The target was the ribonuclease VapC: MKYVLDTNACIRILKGDAPSMLRKIVCVSTDNVIIPAIVRFELYYGAYKRSRSAETLNKLNDFLETFEHADMDSRVGEIAGKLRADLERKGQPVGPYDLLIGATAISLGCILITHNKREFSRIDNLVVEDWEE

The starting binder was this nanobody, numbered sequentially rather than by an antibody scheme: QVQLVESGGGLVQAGGSLRLSCAASGYNVSLANAGWYRQAPGKERELVAGIHFGLDLTYYADSVKGRFTISRDNAKNTVYLQMNSLKPEDTAVYYCAAILRRASNERYWGQGTQVTVSS

Modelled complex:
Amino acid sequence: MKYVLDTNACIRILKGDAPSMLRKIVCVSTDNVIIPAIVRFELYYGAYKRSRSAETLNKLNDFLETFEHADMDSRVGEIAGKLRADLERKGQPVGPYDLLIGATAISLGCILITHNKREFSRIDNLVVEDWEE
Amino acid sequence: QVQLVESGGGLVQAGGSLRLSCAASGYNVSLANAGWYRQAPGKERELVAGIHFGLDLTYYADSVKGRFTISRDNAKNTVYLQMNSLKPEDTAVYYCAAILRRASNERYWGQGTQVTVSS
């Protein structure tokens, strides 16, 4: 079974201050945990915004190198486009970055790890787990 | 095939200490993570301590935090659980479990070692 992490899940693992997250992550191989390109973007934005120090960037790079990665491709684009149209028709829009993260998880057949079940549960065919509960 | 073998269990008085060992064997064995679980009679198996080698992170259950320490020796492919200030409530069969790098999330289990803490 493979997993996709959202941005906040990555931050909680990096901080190491969420016991239930730690309990879950120490029980899986990171060979089966995938970080989407959109999540990498948000993590790098946060690092450059806060400090830009070589130490901070090296820690982030070391963290990211531990996991598998997924680029956004045309299949993710088609899935996300359909999901956005469907959600707008229902009057239940989802933020554009979260939509792309969810579409990546669907495209790969992965479980999305997120603490934001409220937003992601609006997306059909997306399996979510909250490792901070 | 990978085998996990626990050792170091036994009978100890309350307040005492034990060190459990879990040796992993097999050709080219590389662990991604390991954990110690325990199961008392009639109870469900519970994770008491875990260590992720790639992330260099540890986890401890609240019931053992501050008393138990998980560690590893990469040269021997061995994981340890140092158990201090033992209580009768710590009495259980202790199991080592691990997941291999570059494989599925399939967890491998040892056969268990009995720890009995007398009051």
């Amino acid at each position: 079974m493979k997993y996709v992490l959202d941005t906040n899940a990555c931050i909680r693992i990096l901080k190491g201050d969420a016991p239930s997250m730690l309990r879950k992550i120490v029980c899986v191989s990171t060979d089966n945990v995938i970080i989407p390109a959109i999540v990498r973007f948000e993590l790098y934005y946060g690092a450059y915004k806060r400090s830009r120090s070589a130490e901070t960037l090296n820690k982030l790079n070391d963290f990211l190198e531990t996991f598998e990665h997924a680029d956004m491709d045309s299949r993710v684009g088609e899935i996300a486009g359909k999901l956005r149209a469907d959600l707008e028709r229902k009057g239940q829009p989802v933020g554009p970055y979260d939509l792309l993260i969810g579409a990546t998880a669907i495209s790969l057949g992965c479980i999305l790890i997120t603490h934001n079940k409220r937003e992601f549960s609006r997306i059909d065919n997306l399996v979510v787990e909250d490792w901070e509960e | 095939q990978v085998q996990l073998v626990e050792s170091g269990g036994g009978l100890v008085q309350a307040g005492g200490s034990l060190r459990l060992s879990c040796a992993a064997s097999g050709y080219n064995v590389s662990l991604a993570n390991a954990g110690w679980y325990r199961q008392a009679p009639g109870k469900e198996r519970e994770l008491v301590a875990g260590i992720h080698f790639g992330l260099d992170l540890t986890y401890y259950a609240d019931s053992v935090k501050g008393r138990f320490t998980i560690s590893r020796d990469n040269a021997k492919n061995t994981v340890y659980l140092q158990m201090n200030s033992l209580k009768p409530e710590d009495t259980a069969v202790y199991y080592c479990a691990a997941i291999l790098r570059r494989a599925s999330n399939e967890r491998y289990w040892g056969q268990g070692t009995q720890v009995t803490v007398s009051s």

Every structure and binding outcome described here was computed, not measured.

The first step, Gly50Glu in the binder's CDR2, made predicted affinity much lower. Gly50 had only grazed Val26, on a target helix, and with glutamate the nanobody could not be placed reliably on the target. A long, charged side chain probably fitted poorly beside that nonpolar valine. The starting design remained the current lead.

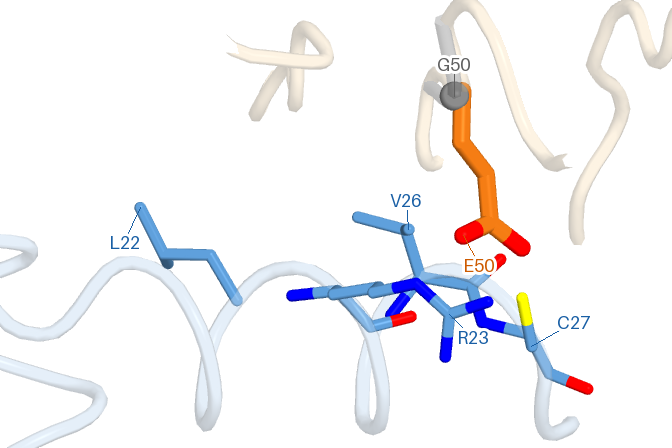
Gly50Glu is laid onto the earlier pose, with the old residue in gray, the new side chain in orange and target Leu22, Arg23, Val26 and Cys27 in blue. These views use one predicted model apiece and draw its polar contacts as dashes; the text goes by what most predictions agree on, which may be fewer bonds.

Phe53Ile, also in CDR2, was favored by the calculation and became part of the current lead. Neither side chain touched the target consistently, so the effect was probably an indirect adjustment of the loop. Binder His52 gained packing against target Ile25 and Phe67, and the backbone of binder Gly54 gained a hydrogen bond to target Thr66. In exchange, His52 lost its hydrogen bond to the target's Val28 backbone, and binder Ala32 and Asn33 stopped packing against target Ser29 and Cys27, respectively.

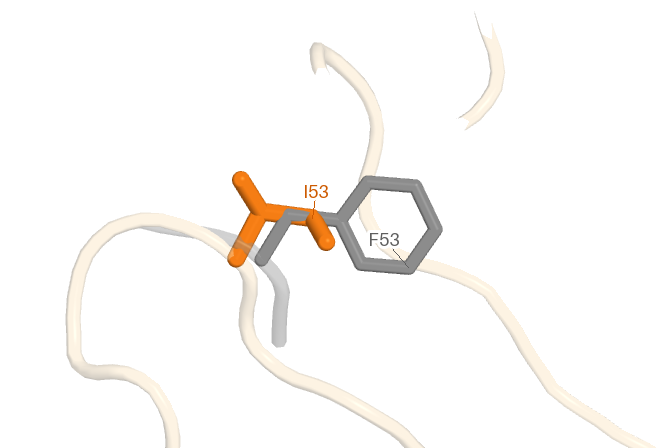
Phe53Ile is shown with no target residue near enough to be drawn.

With Ile99Met in CDR3, predicted affinity was far lower than for the current lead. The isoleucine had rested against target Cys27, Val28 and Ser29, where the helix runs into a loop, whereas the mutant gave no dependable complex. Both residues are hydrophobic, which suggests that shape mattered: methionine is longer, unbranched and more flexible. Ile99 stayed.

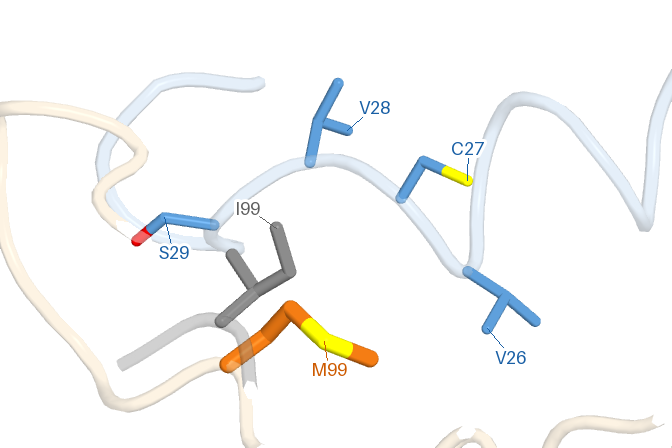
Ile99Met is shown beside target Val26, Cys27, Val28 and Ser29.

The next step paired Gly54Phe in CDR2 with Leu100Ile in CDR3, and the calculation strongly disfavored it. Both original residues had hydrogen-bonded through their backbones, Gly54 to target Thr66 and Leu100 to target Ser29. The mutant's placement was uncertain, and it was dropped. Replacing a glycine or adding a branch near the main chain can each restrict a loop's shape, so either mutation could have been responsible.

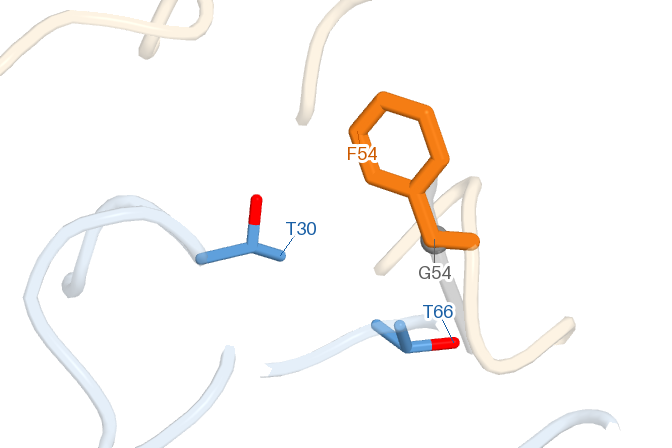
Gly54Phe is shown near target Thr30 and Thr66.

Gly50Tyr and Leu57Gly, made together in CDR2, lowered predicted affinity sharply and were not kept. Gly50 had lain just within reach of target Val26, and Leu57 had leaned on target Leu22. No convincing binding mode remained. The aromatic ring may have crowded the helix while the new glycine removed a hydrophobic contact, but this step could not separate the two effects.

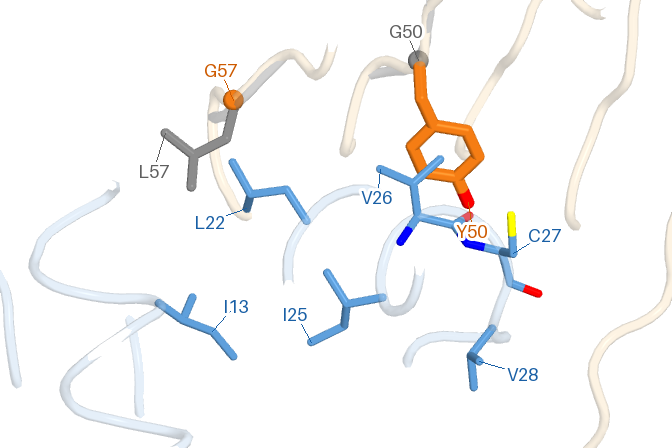
Gly50Tyr and Leu57Gly are overlaid on the earlier pose near target Ile13, Leu22 and Ile25 to Val28.

Tyr59Gln in CDR2 was heavily disfavored by the calculation. The tyrosine had lain against Pro19, Leu22 and Arg23 along the target helix, and without it the model found no trustworthy arrangement. Glutamine can still form hydrogen bonds, but it lacks the broad, flat ring that probably suited this surface. The current lead kept its tyrosine.

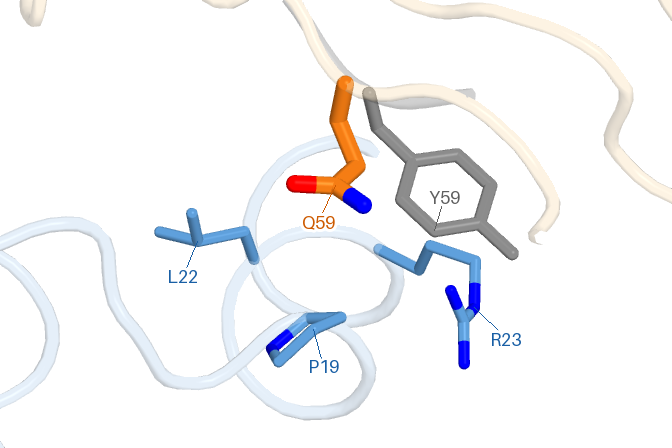
Tyr59Gln is shown against target Pro19, Leu22 and Arg23.

At the same position, Tyr59Glu also gave much lower predicted affinity and was discarded. A negative charge might in principle have paired with target Arg23, yet no reliable complex emerged. Together with the glutamine result, this suggested that covering target Pro19, Leu22 and Arg23 with a ring mattered more than offering a polar partner.

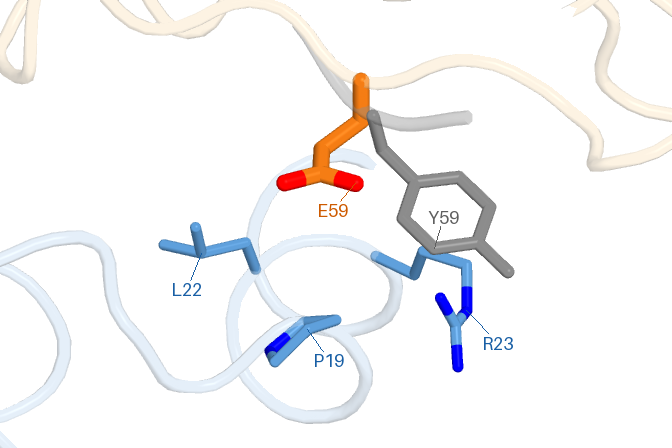
Tyr59Glu is shown with target Pro19, Leu22 and Arg23.

In CDR1, Asn33Arg sent predicted affinity far below that of the current lead. Asn33 had formed hydrogen bonds to the backbone of target Val26 and Val28, while the arginine variant could not be positioned with confidence. A short side chain reaching the target's main chain implies a close approach, which probably left too little room for arginine. The mutation was set aside.

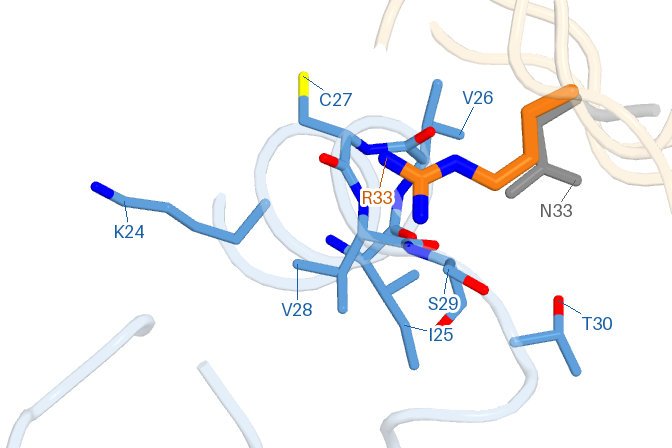
Asn33Arg is laid onto the earlier pose alongside target Lys24 through Thr30.

The calculation strongly disfavored Gly50Met in CDR2, leaving the current lead unchanged. Glycine's light touch on target Val26 gave way to a complex with no well-defined arrangement. Methionine is uncharged and would ordinarily suit a valine neighbor, so charge alone could not explain the pattern here. Glutamate, tyrosine and methionine all added bulk, making lack of space the simplest inference.

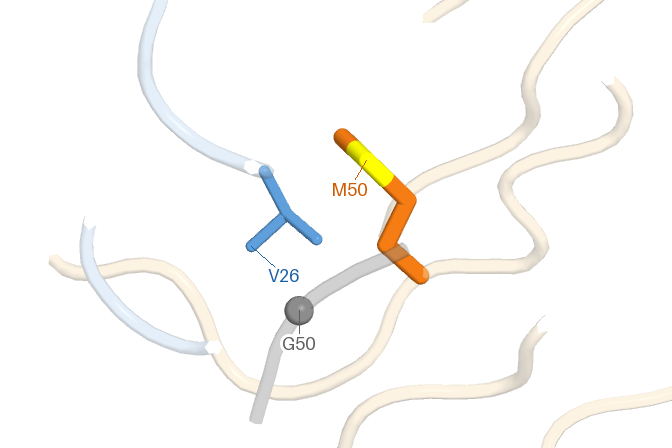
Gly50Met is shown next to target Val26.

Predicted affinity was lower with Ala103Gln in CDR3, and alanine was retained. Both residues made the same backbone hydrogen bond to Asn32 in the target loop. The longer side chain added no steady interaction, and the contacts did not explain the decline.

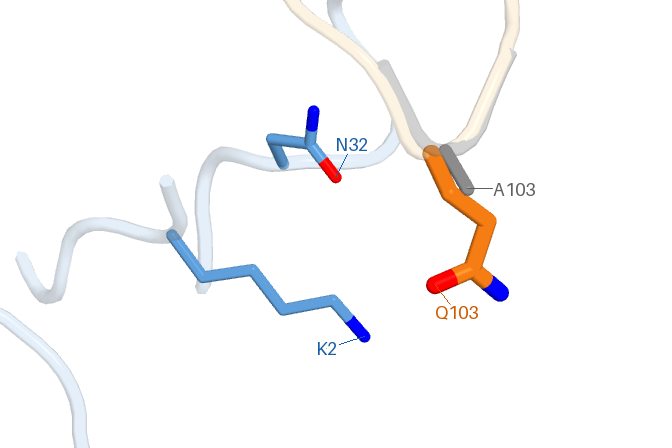
Ala103Gln is shown near target Lys2 and Asn32.

Asn33Asp in CDR1 produced a large drop in predicted affinity and was not carried forward. Where asparagine had bonded to the backbone of target Val26 and Val28, aspartate yielded no credible complex. The two are almost the same size, but aspartate is negatively charged and its side chain cannot donate a hydrogen bond. It was probably a poor neighbor for the target's backbone carbonyl oxygens.

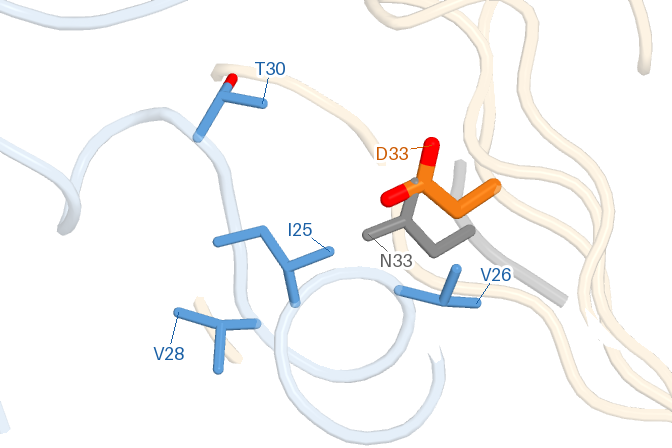
Asn33Asp is shown among target Ile25, Val26, Val28 and Thr30.

Arg107Pro, near the end of CDR3, gave higher predicted affinity and joined Phe53Ile in the current lead. By this stage the arginine only brushed target Cys27, and proline made no lasting contact. The gains appeared elsewhere in CDR3: binder Arg101 formed a salt bridge with target Glu68, and the backbone of binder Arg102 hydrogen-bonded to target Asp31. Proline restricts the main chain, so it may have steadied a useful loop shape.

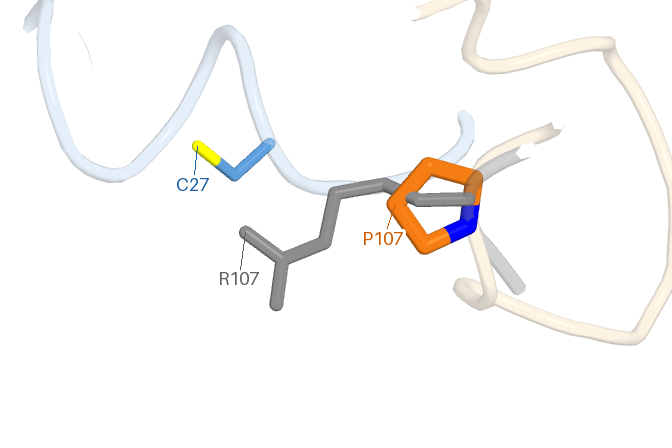
Arg107Pro is shown near target Cys27.

Combining Ile99Val and Arg102Gly in CDR3 left predicted affinity about the same. Valine preserved the packing against target Cys27, Val28 and Ser29, and glycine preserved the backbone hydrogen bonds to target Ser29 and Asp31, although binder Arg101 lost contact with target Thr30. Valine branches near the backbone as isoleucine does, which may explain why it was tolerated when methionine was not. Position 102 appeared to work mainly through its main chain. Neither mutation was adopted.

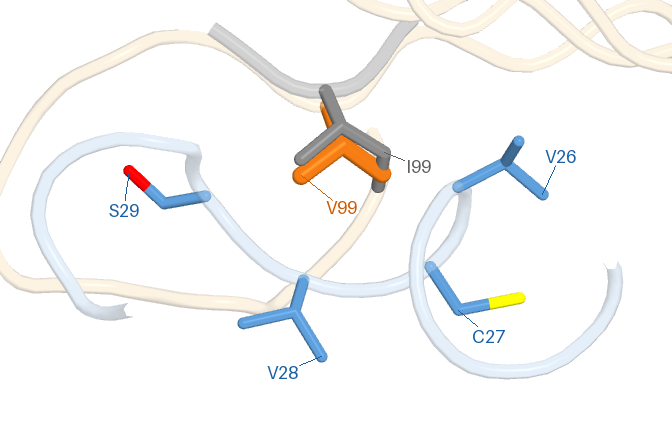
Ile99Val is shown beside target Val26, Cys27, Val28 and Ser29.

Ser104Asp, also in CDR3, was disfavored by the calculation and left behind. Serine had made glancing contact with target Ser29 and Asn32, whereas aspartate only skimmed target Met1. Binder Arg101 lost its packing with target Thr30 and its salt bridge to Glu68, and the backbone of binder Arg102 traded a bond to target Asp31 for one to Asn32. The added charge may have shifted the loop at its neighbors' expense.

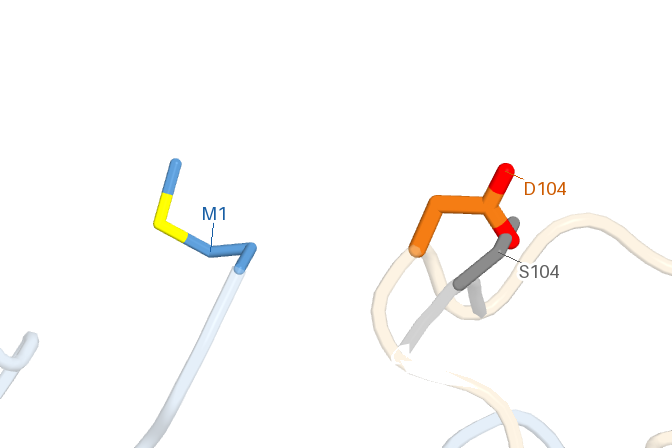
Ser104Asp is shown near target Met1.

The calculation was essentially indifferent to Asn33Thr in CDR1, so the current lead stood. Like asparagine, threonine packed against target Val26 and hydrogen-bonded to its backbone, consistent with a preference for a small, neutral, polar residue. Nearby gains and losses seemed to balance. Binder Ala32 met target Ser29, and binder His52 bonded to the target's Val28 backbone and touched Thr30 while leaving Phe67. Binder Gly54 and Leu55 lost their respective contacts with target Thr66 and Ile13.

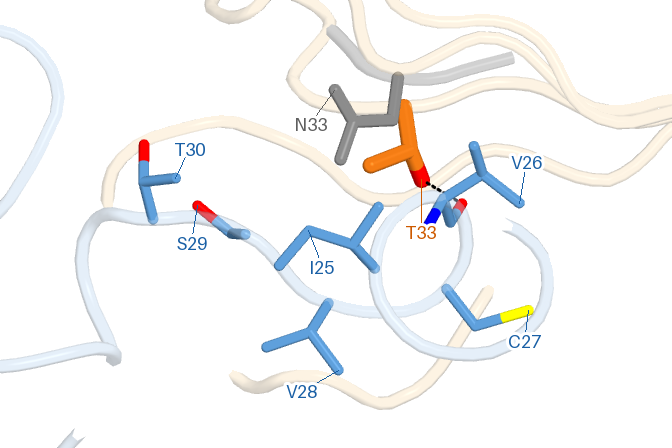
Asn33Thr is shown alongside target Ile25 through Thr30.

Tyr59Glu in CDR2, this time with Ala103Asn in CDR3, made predicted affinity far lower, and the pair was rejected. Tyr59 had covered target Pro19, Leu22 and Arg23, and the Ala103 backbone had bonded to target Asn32, but the mutant had no reliable placement. Tyr59Glu alone had been very damaging in an earlier lead and could account for this result, so little could be learned about Ala103Asn.

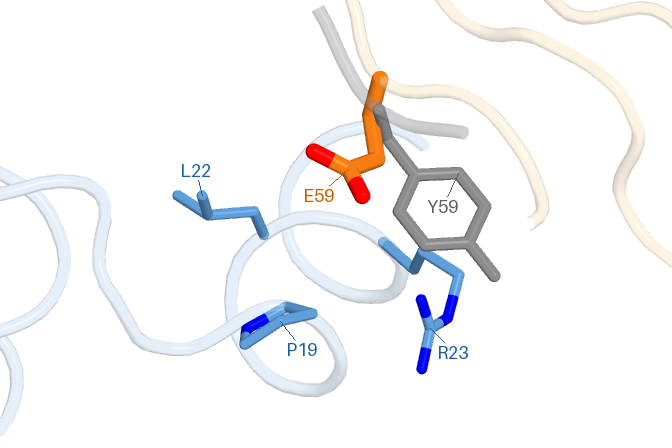
Tyr59Glu is shown facing target Pro19, Leu22 and Arg23.

Asn33Thr in CDR1, now with His52Asn in CDR2, raised predicted affinity, and both entered the current lead. His52 had packed against target Ile25, Val26 and Phe67. The smaller asparagine kept the Val26 contact and hydrogen-bonded to the backbone of target Ile25 and Val28, while binder position 33 gave up its hydrogen bond and packed against target Val26 and Val28. Binder Ala32 gained contact with target Ser29, and binder Leu55 exchanged target Ile13 for Thr30 and Thr66. Binder Gly54 lost its bond to target Thr66, and binder Ile99 its packing with target Val28.

Because Asn33Thr alone had been neutral, the gain probably depended on His52Asn, whose amide seemed well suited to the exposed backbone at the helix end. Whether it also needed Thr33 was not tested.

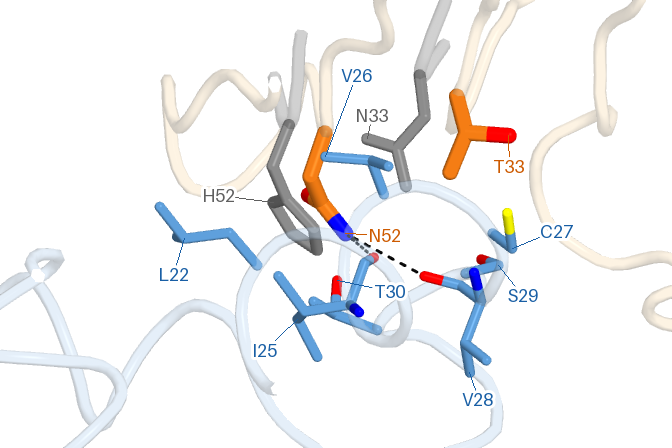
His52Asn and Asn33Thr are shown with target Leu22 and Ile25 through Thr30.

That design was the best overall. It carried Asn33Thr, His52Asn, Phe53Ile and Arg107Pro, with a confidently modelled interface and much higher predicted affinity than the starting nanobody.

Its sequence was: QVQLVESGGGLVQAGGSLRLSCAASGYNVSLATAGWYRQAPGKERELVAGINIGLDLTYYADSVKGRFTISRDNAKNTVYLQMNSLKPEDTAVYYCAAILRRASNEPYWGQGTQVTVSS

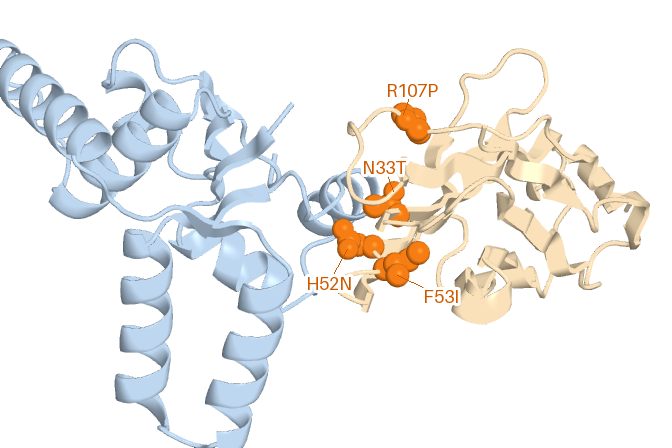
The whole final complex is shown with the target in pale blue, the binder in pale orange and the side chains changed from the start as orange spheres.

Taken together, the predictions favored a binder that fitted closely around the target's Pro19 to Cys27 helix and the loop after it. Along the helix, they favored an aromatic ring at binder position 59, with Leu57 alongside. The hydrophobic binder Leu55, never mutated, bridged target Ile25, Thr30, Phe63, Thr66 and Phe67. At the helix end, compact binder side chains were preferred: neutral threonine or asparagine at 33, a hydrogen-bonding asparagine at 52 in company with Thr33, and branched isoleucine or valine at 99.

Against the target loop, binder residues 102 and 103 used their backbones to bond with target Asp31 and Asn32. The positive binder Arg101 paired with target Asp31, and the amide of binder Asn105 bonded to target Met1, Ser29 and Asn32, although neither position was varied. Isoleucine at binder position 53 and proline at 107 were favored without steady target contact, probably by shaping their loops.

The predictions argued against bulk at binder position 50, arginine or aspartate at 33, trading the ring at 59 for a flexible polar chain, methionine at 99 and the pairing of Gly54Phe with Leu100Ile. Less severely, they disfavored glutamine at 103 and aspartate at 104. Every step that introduced an acidic side chain lowered predicted affinity.